A site built mostly from helices, and rich in aliphatic and aromatic side chains, poses a problem of fit. Nonpolar surfaces gain from being buried together, but only where their shapes agree, and any polar group buried with them needs a partner to replace water. Proline dehydrogenase from Propionibacteriaceae presented such a site to a 74-residue helical minibinder.

Target sequence: MHAATNERIAAAVTRLGPAREIAASYVAGETLPEAVRAARDAVDKGLEVSLHPLVPTATTPAEADRATDGLLAAISALGSSAEMTGHSEVSIALSTLGVCLPEAGPSTALDRAQKICRAAGNAGVLVTVDDEGPEIHEAVLDIVRSLLADFPETGVVVQAARHDSLDQIRELATTGRRIRLCKGDYTGPRSEMVVAPHDVDLRMSACLRTLLQGPATALIATHDPVFIAIAERLIADLNRGPQTVEFQMLQGIRPLEQRRLADIGRRVRVYLPWGRDWYSYCTRRIIERPANLMLFSRSLVARR

Starting binder sequence: MRIDLKELYDLAKEVYEERGIKADDETIKAMAVLAYFYFAIGLLPDEDILSKFGLSEDEIRSILKEIYDKYRNR

Structure prediction before any mutation:
Amino acid sequence: MHAATNERIAAAVTRLGPAREIAASYVAGETLPEAVRAARDAVDKGLEVSLHPLVPTATTPAEADRATDGLLAAISALGSSAEMTGHSEVSIALSTLGVCLPEAGPSTALDRAQKICRAAGNAGVLVTVDDEGPEIHEAVLDIVRSLLADFPETGVVVQAARHDSLDQIRELATTGRRIRLCKGDYTGPRSEMVVAPHDVDLRMSACLRTLLQGPATALIATHDPVFIAIAERLIADLNRGPQTVEFQMLQGIRPLEQRRLADIGRRVRVYLPWGRDWYSYCTRRIIERPANLMLFSRSLVARR
Amino acid sequence: MRIDLKELYDLAKEVYEERGIKADDETIKAMAVLAYFYFAIGLLPDEDILSKFGLSEDEIRSILKEIYDKYRNR
Repeated sequence: MHAATNERIAAAVTRLGPAREIAASYVAGETLPEAVRAARDAVDKGLEVSLHPLVPTATTPAEADRATDGLLAAISALGSSAEMTGHSEVSIALSTLGVCLPEAGPSTALDRAQKICRAAGNAGVLVTVDDEGPEIHEAVLDIVRSLLADFPETGVVVQAARHDSLDQIRELATTGRRIRLCKGDYTGPRSEMVVAPHDVDLRMSACLRTLLQGPATALIATHDPVFIAIAERLIADLNRGPQTVEFQMLQGIRPLEQRRLADIGRRVRVYLPWGRDWYSYCTRRIIERPANLMLFSRSLVARR
Repeated sequence: MRIDLKELYDLAKEVYEERGIKADDETIKAMAVLAYFYFAIGLLPDEDILSKFGLSEDEIRSILKEIYDKYRNR
């Protein structure tokens, strides 16, 4: 059964040509139906899902409106199936919703995000707002704080590598708050980021402890076996309830570890990036490590 | 860091030429796409996928590091 499924996946990847085969290891598909199928397959295996459209930063209001409509369509597709209810999330990048637009960018991005959160709530779909690069980090957080007033279940991201990461966790942590912790992009400016790999690892460990000791729902976004092991020990030592902790990993990366965690009763959410014609998104903005890919990133010069 | 996939293709081609590794254009494109995702998330796909390059994983990691170093120095 699993062997036959793996053979069908391998055959499909082989037929796509070499470049598309590589992309298929990281991306759930190019179309919404493909992404929803990948989401259903993951839920059938006992996993949770988060869909994230790979859409460039909006440079016009029309582009932001189209990105909004795409997310609304994804929410509708996820919400139309009873078996997906309670297992589904969309991750959003405010840069695609117009936060960077020169005329009233932040306020119009908030309006679009509120529309998305409202639709998601009605459909039983969670929303997490991705953090992005340091230039817009404060704007992203301001919008997230506004969303949390009306949509308290909205997930917020903390990058451990930020100097203020521990303060962010302490500020945001309240019962029911969903906080996604990731190492972040520690190749950024030293004024905002811890950049030495060992120091980032120490800060990630400190953030993980602070998060798990607090009242928030801990969303632990990492593929690093060291941090997974640390998290498992903390969860056990602190007797964290199973619905207060979730591991988050990319589709197709360390799939045996995803299965192991799920098999021992952990919640595992699989991050499913998808994009219409993602190859044509090879602009500098996409390659600047969009928020959905930064959740799991680490410096290429850093070793575990 | 901004990484242009077209630049990654050019760099991958350059690294292959400097190392004397023969590859068709589709293989160079695949290395560029691999570099894009690897630089973004630091994780490689399954060995089954990597084996299609006809190189060891160590050779692939070495090529990716050289592409990264060249890109950083532009």

All structures were computed, and whether a swap strengthened, weakened or preserved binding was likewise calculated rather than measured. Each candidate was made from the incumbent, the best design so far, and compared with it.

## Candidate 1: Y38I

With Y38I, the binder was predicted to hold the target less firmly. Tyr38, in the binder's second helix, had rested against the target's Leu300, whereas the isoleucine variant had no reliable modelled placement. A shorter, β-branched side chain may have lacked the ring's reach and suited the helix less well. Tyr38 stayed.

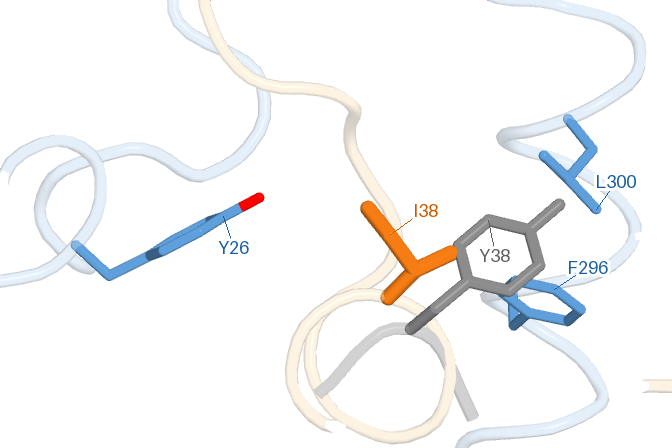
The Y38I swap near Tyr26, Phe296 and Leu300, with the old side chain in gray, the new one in orange and target residues in blue. The close-ups each come from a single predicted structure, whose polar contacts are dashed; a bond that most other predictions lack is treated as absent in the text.

## Candidate 2: L43F

In the L43F variant, the binder's computed hold was stronger. Like leucine, phenylalanine at this loop position made a backbone hydrogen bond to the target's Tyr26 and packed against its His223 and Ile253. The binder shifted, however, and its Tyr36, Tyr38 and Tyr68 gained contacts with the target's Tyr279, Phe296 and Leu293, respectively. The broader ring may have seated the whole interface more favorably. This candidate became the incumbent.

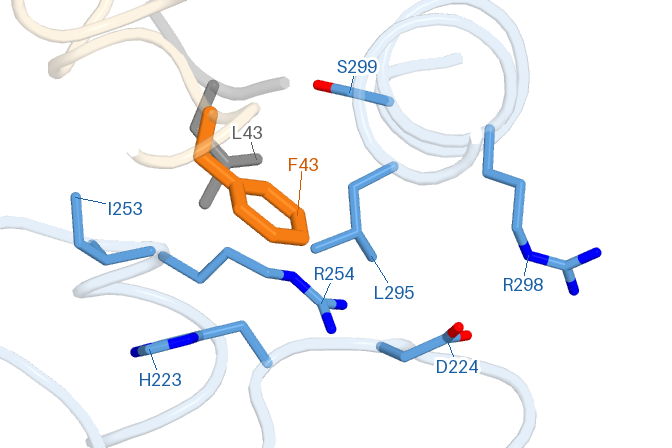
The L43F swap, with target residues including His223, Ile253 and Leu295.

## Candidate 3: I3L and L44G

Following I3L and L44G, the modelled complex was much less stable. The binder's Ile3 and Leu44, both in loops, had only grazed the target's Tyr279 and Tyr26, respectively, yet the variant could not be placed with confidence. Such light contacts hardly explained the loss. Glycine may have loosened the loop beside Phe43, but neither swap was tested alone, and both were dropped.

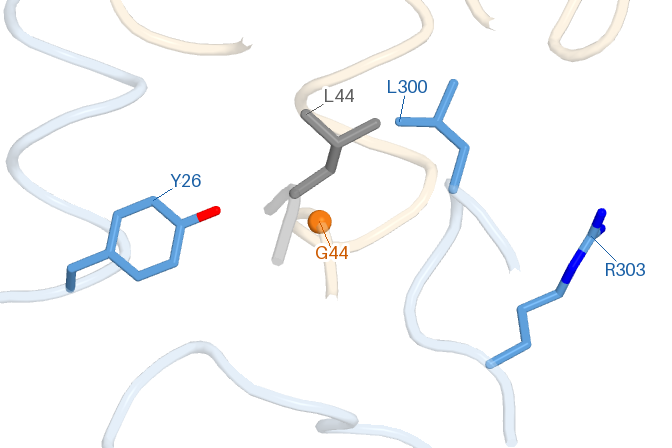
The L44G swap, with the target's Tyr26, Leu300 and Arg303.

## Candidate 4: F43G

F43G weakened predicted binding. It removed the binder ring that had lain against the target's His223 and Ile253, and no dependable binding geometry emerged. Glycine can still form backbone hydrogen bonds, so lost packing and added flexibility were the likelier causes. Phe43 was retained.

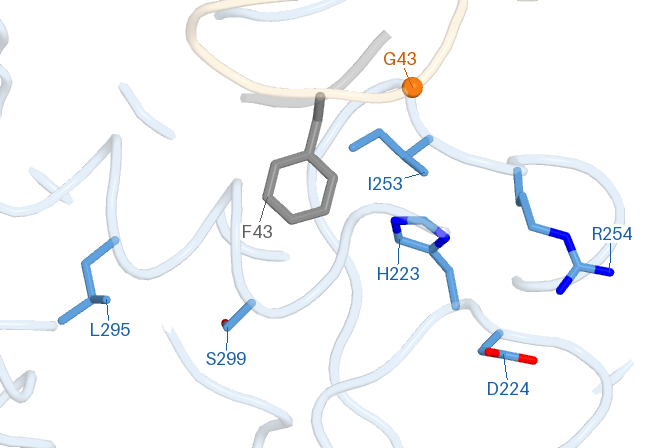
The F43G swap, with target residues including His223 and Ile253.

## Candidate 5: A30G and Y36L

Predicted affinity for the variant carrying A30G and Y36L went up sharply. Both positions lay in the binder's second helix. Ala30 had packed against the target's Pro18 and Ala19, while glycine merely brushed these and Ile22. Tyr36 had hydrogen-bonded to the target backbone at Tyr279 and Thr283 and packed against Tyr279 and Cys282. Leucine gave up the hydrogen bonding, kept the packing and added the target's Trp278.

Elsewhere, the binder's Leu5 gained a backbone hydrogen bond to Tyr279, and its Phe39 met the target's Ile286 and Leu293. Smaller side chains perhaps let the helix settle more snugly, although the credit could not be divided between the swaps. Both passed into the new incumbent.

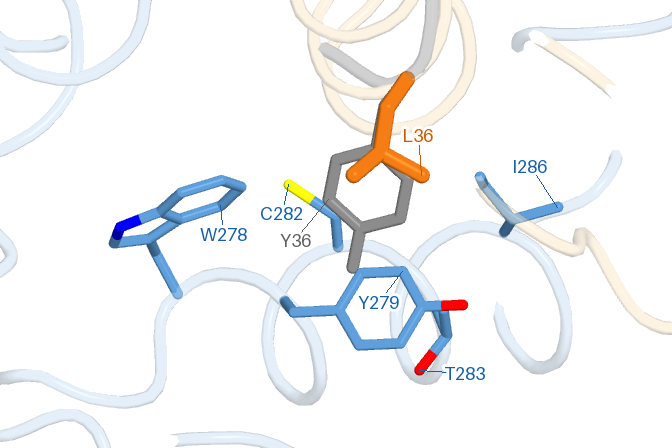
The Y36L swap among the target's Trp278, Tyr279, Cys282, Thr283 and Ile286.

## Candidate 6: I3V

After I3V, the modelled interface was plausibly as stable as before. The binder's Ile3 now lay against the target's Ile286. Valine preserved that contact, added packing with Thr283 and made a backbone hydrogen bond to Tyr279, but the binder's Lys65 lost touch with the target's Leu300. Gains and losses may have cancelled, and the incumbent stood.

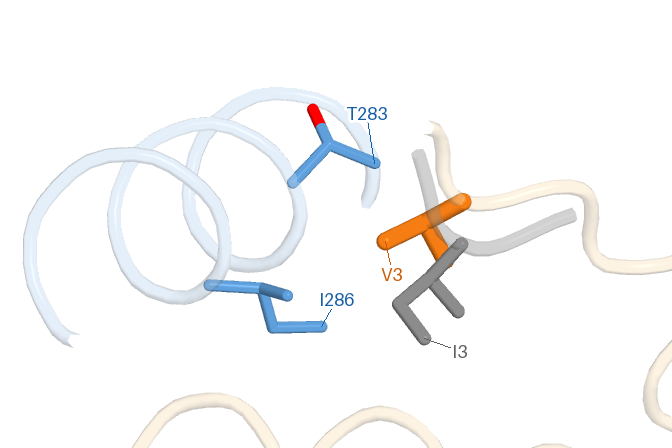
The I3V swap beside the target's Thr283 and Ile286.

## Candidate 7: Y68F

With Y68F, the binder was expected to hold the target about as firmly. Tyr68, in its fourth helix, had packed against the target's Leu293 and Phe296 and hydrogen-bonded to the Leu293 backbone. Phenylalanine lost that bond, kept the packing and also touched Ser297. The hydroxyl thus seemed dispensable, perhaps because its bond barely repaid the cost of leaving water. The swap was not adopted.

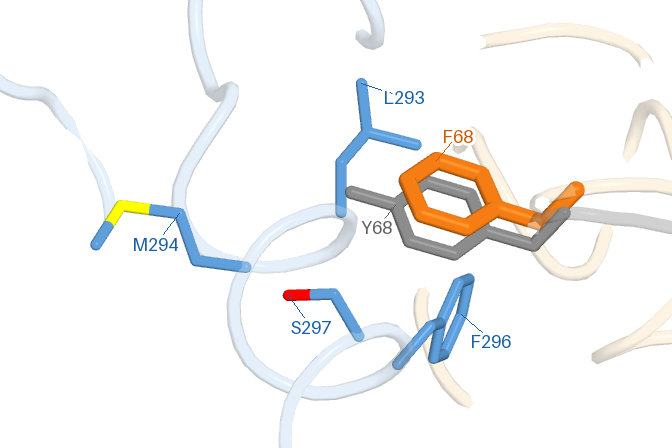
The Y68F swap beside the target's Leu293, Met294, Phe296 and Ser297.

## Candidate 8: P45D

In the P45D variant, the predicted hold was far weaker. The binder's Pro45 had packed against the target's Tyr26, and with aspartate the calculation found no convincing complex. Proline offers a compact nonpolar ring and restrains the loop backbone. Aspartate does neither and is costly to bury, any of which could have mattered. Pro45 remained.

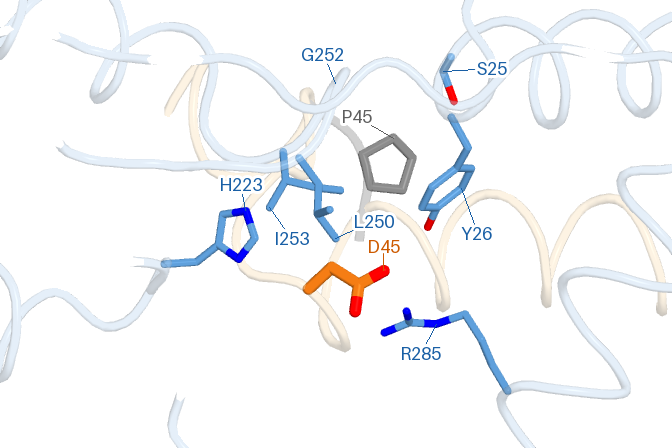
The P45D variant laid onto the earlier design's pose, near target residues including Ser25, Tyr26 and Ile253.

## Candidate 9: F53L

Following F53L, the computed complex was more stable. Both phenylalanine and leucine at this position in the binder's third helix packed against the target's Ile22, so the contacts did not explain the gain. A smaller, more adaptable side chain may simply have fitted that aliphatic surface better. This candidate replaced the incumbent.

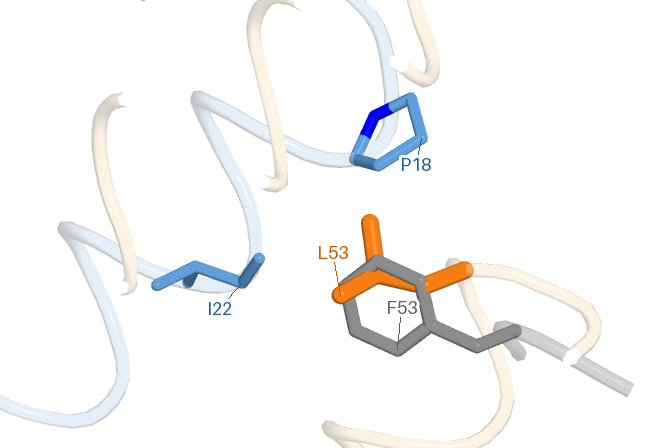
The F53L swap near the target's Pro18 and Ile22.

## Candidate 10: P45F and Y68L

Together, P45F and Y68L greatly weakened predicted binding. The binder's Pro45 had rested on the target's Tyr26, and its Tyr68 on Leu293 and Phe296, but the variant had no trustworthy placement. Alongside P45D, this hinted that proline's shape or rigidity mattered more than nonpolar character alone. Losing the aromatic ring at position 68 could equally have been responsible. Neither swap was kept.

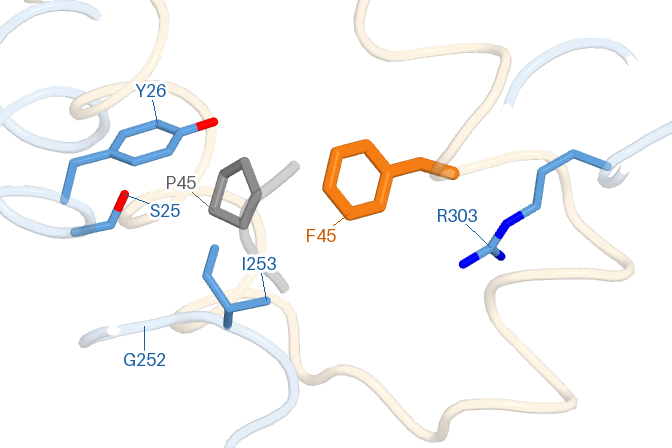
The P45F swap, with the variant laid onto the earlier design's pose, near target residues including Ser25, Tyr26 and Ile253.

## Candidate 11: F43Y

Predicted affinity for the F43Y variant stayed about the same. Tyrosine in the binder's loop preserved the backbone hydrogen bond to the target's Tyr26 and the packing against His223 and Ile253. The site apparently accommodated a hydroxyl without rewarding it, and the incumbent kept phenylalanine.

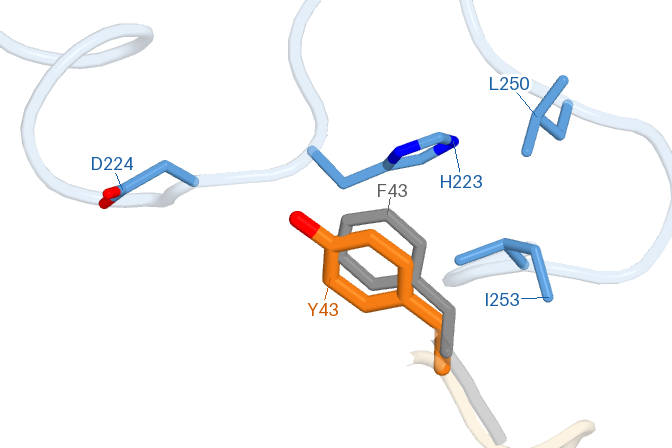
The F43Y swap beside the target's His223, Asp224, Leu250 and Ile253.

## Candidate 12: F43N and R61I

After F43N and R61I, the modelled interface appeared much less stable. The binder's Asn43 retained the backbone hydrogen bond to the target's Tyr26 and the contact with Ile253, but lost His223. In the binder's fourth helix, Arg61 had packed against the target's Leu300 and Arg303, despite sharing the latter's charge, whereas isoleucine made no lasting contact. Any relief of repulsion was presumably outweighed by lost packing at one or both positions. The pair was discarded.

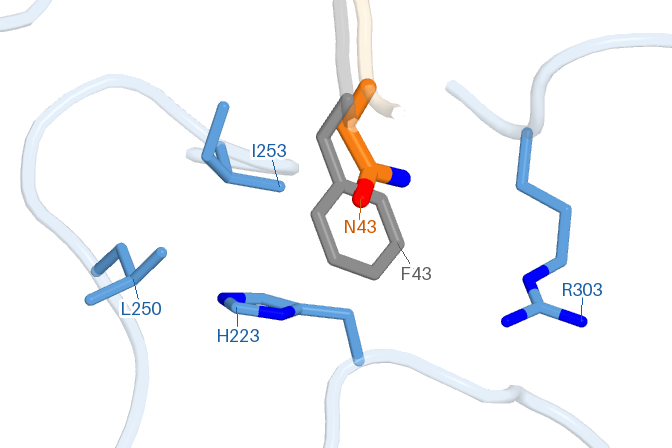
The F43N swap, with the target's His223, Leu250, Ile253 and Arg303.

## Candidate 13: L5W and F37D

With L5W and F37D, the binder was predicted to hold the target far less firmly. Leu5, in its first helix, had packed against the target's Val13 and Tyr279, with a backbone hydrogen bond to the latter. Phe37, in its second, had nestled among the target's Ala23, Tyr26, Val27, Trp278 and Cys282. The variant yielded no credible arrangement. A carboxylate would suit that nonpolar pocket poorly, and tryptophan might have crowded position 5, but their effects could not be separated. The incumbent was unchanged.

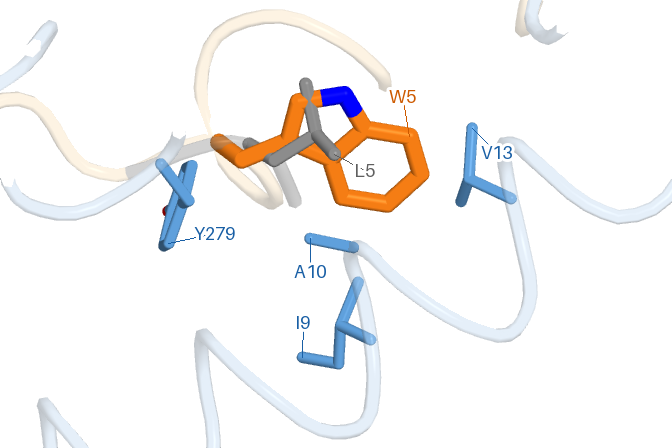
The L5W swap, with the variant laid onto the earlier design's pose, near the target's Ile9, Ala10, Val13 and Tyr279.

## Candidate 14: L64Y

In the L64Y variant, the computed hold was much weaker. Leu64, in the binder's fourth helix, had only skimmed the target's Phe296, and tyrosine made no persistent target contact. That small change did not account for the outcome, though the larger ring may have disturbed the binder's own packing. Leu64 was kept.

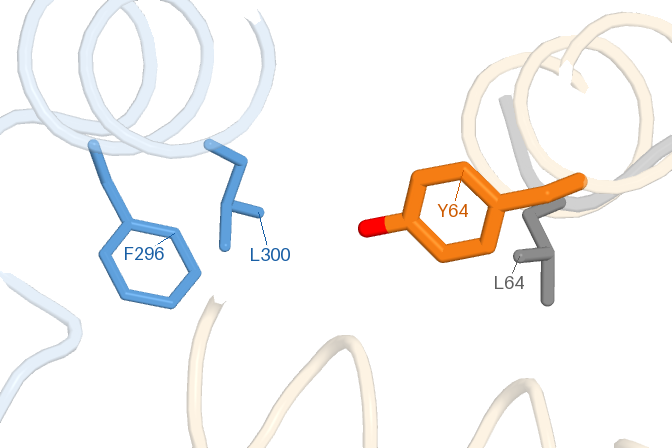
The L64Y swap near the target's Phe296 and Leu300.

The best design overall carried L43F, A30G, Y36L and F53L. It was predicted to bind far better than the starting design, with a confidently modelled interface.

Final binder sequence: MRIDLKELYDLAKEVYEERGIKADDETIKGMAVLALFYFAIGFLPDEDILSKLGLSEDEIRSILKEIYDKYRNR

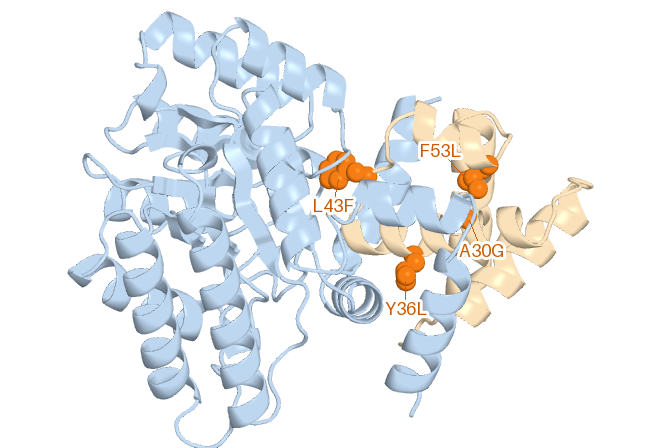
The whole final complex, with the target in pale blue, the binder in pale orange and side chains that differ from the start as orange spheres.

The predictions favored closely fitted nonpolar packing around the binder's second helix and the loop after it. Phe37 occupied the pocket by the target's Tyr26 and Trp278, flanked by the binder's Leu36 and Leu5 against the target's Tyr279, while Gly30 was favored in combination with Leu36. In the loop, the preference was for an aromatic ring at position 43, against the target's His223 and Ile253, and proline at 45, against Tyr26. Leucine suited position 53, beside the target's Ile22. Toward its Phe296, the models favored keeping tyrosine at binder position 38 and either tyrosine or phenylalanine at 68.

The calculations argued against stripping the side chain from position 43, putting aspartate at 45, isoleucine at 38 or tyrosine at 64. Paired swaps also cast suspicion on charge at 37 and glycine at 44. Overall, the predictions favored side chains matched in shape to their patch of the target over extra bulk or side-chain hydrogen bonding.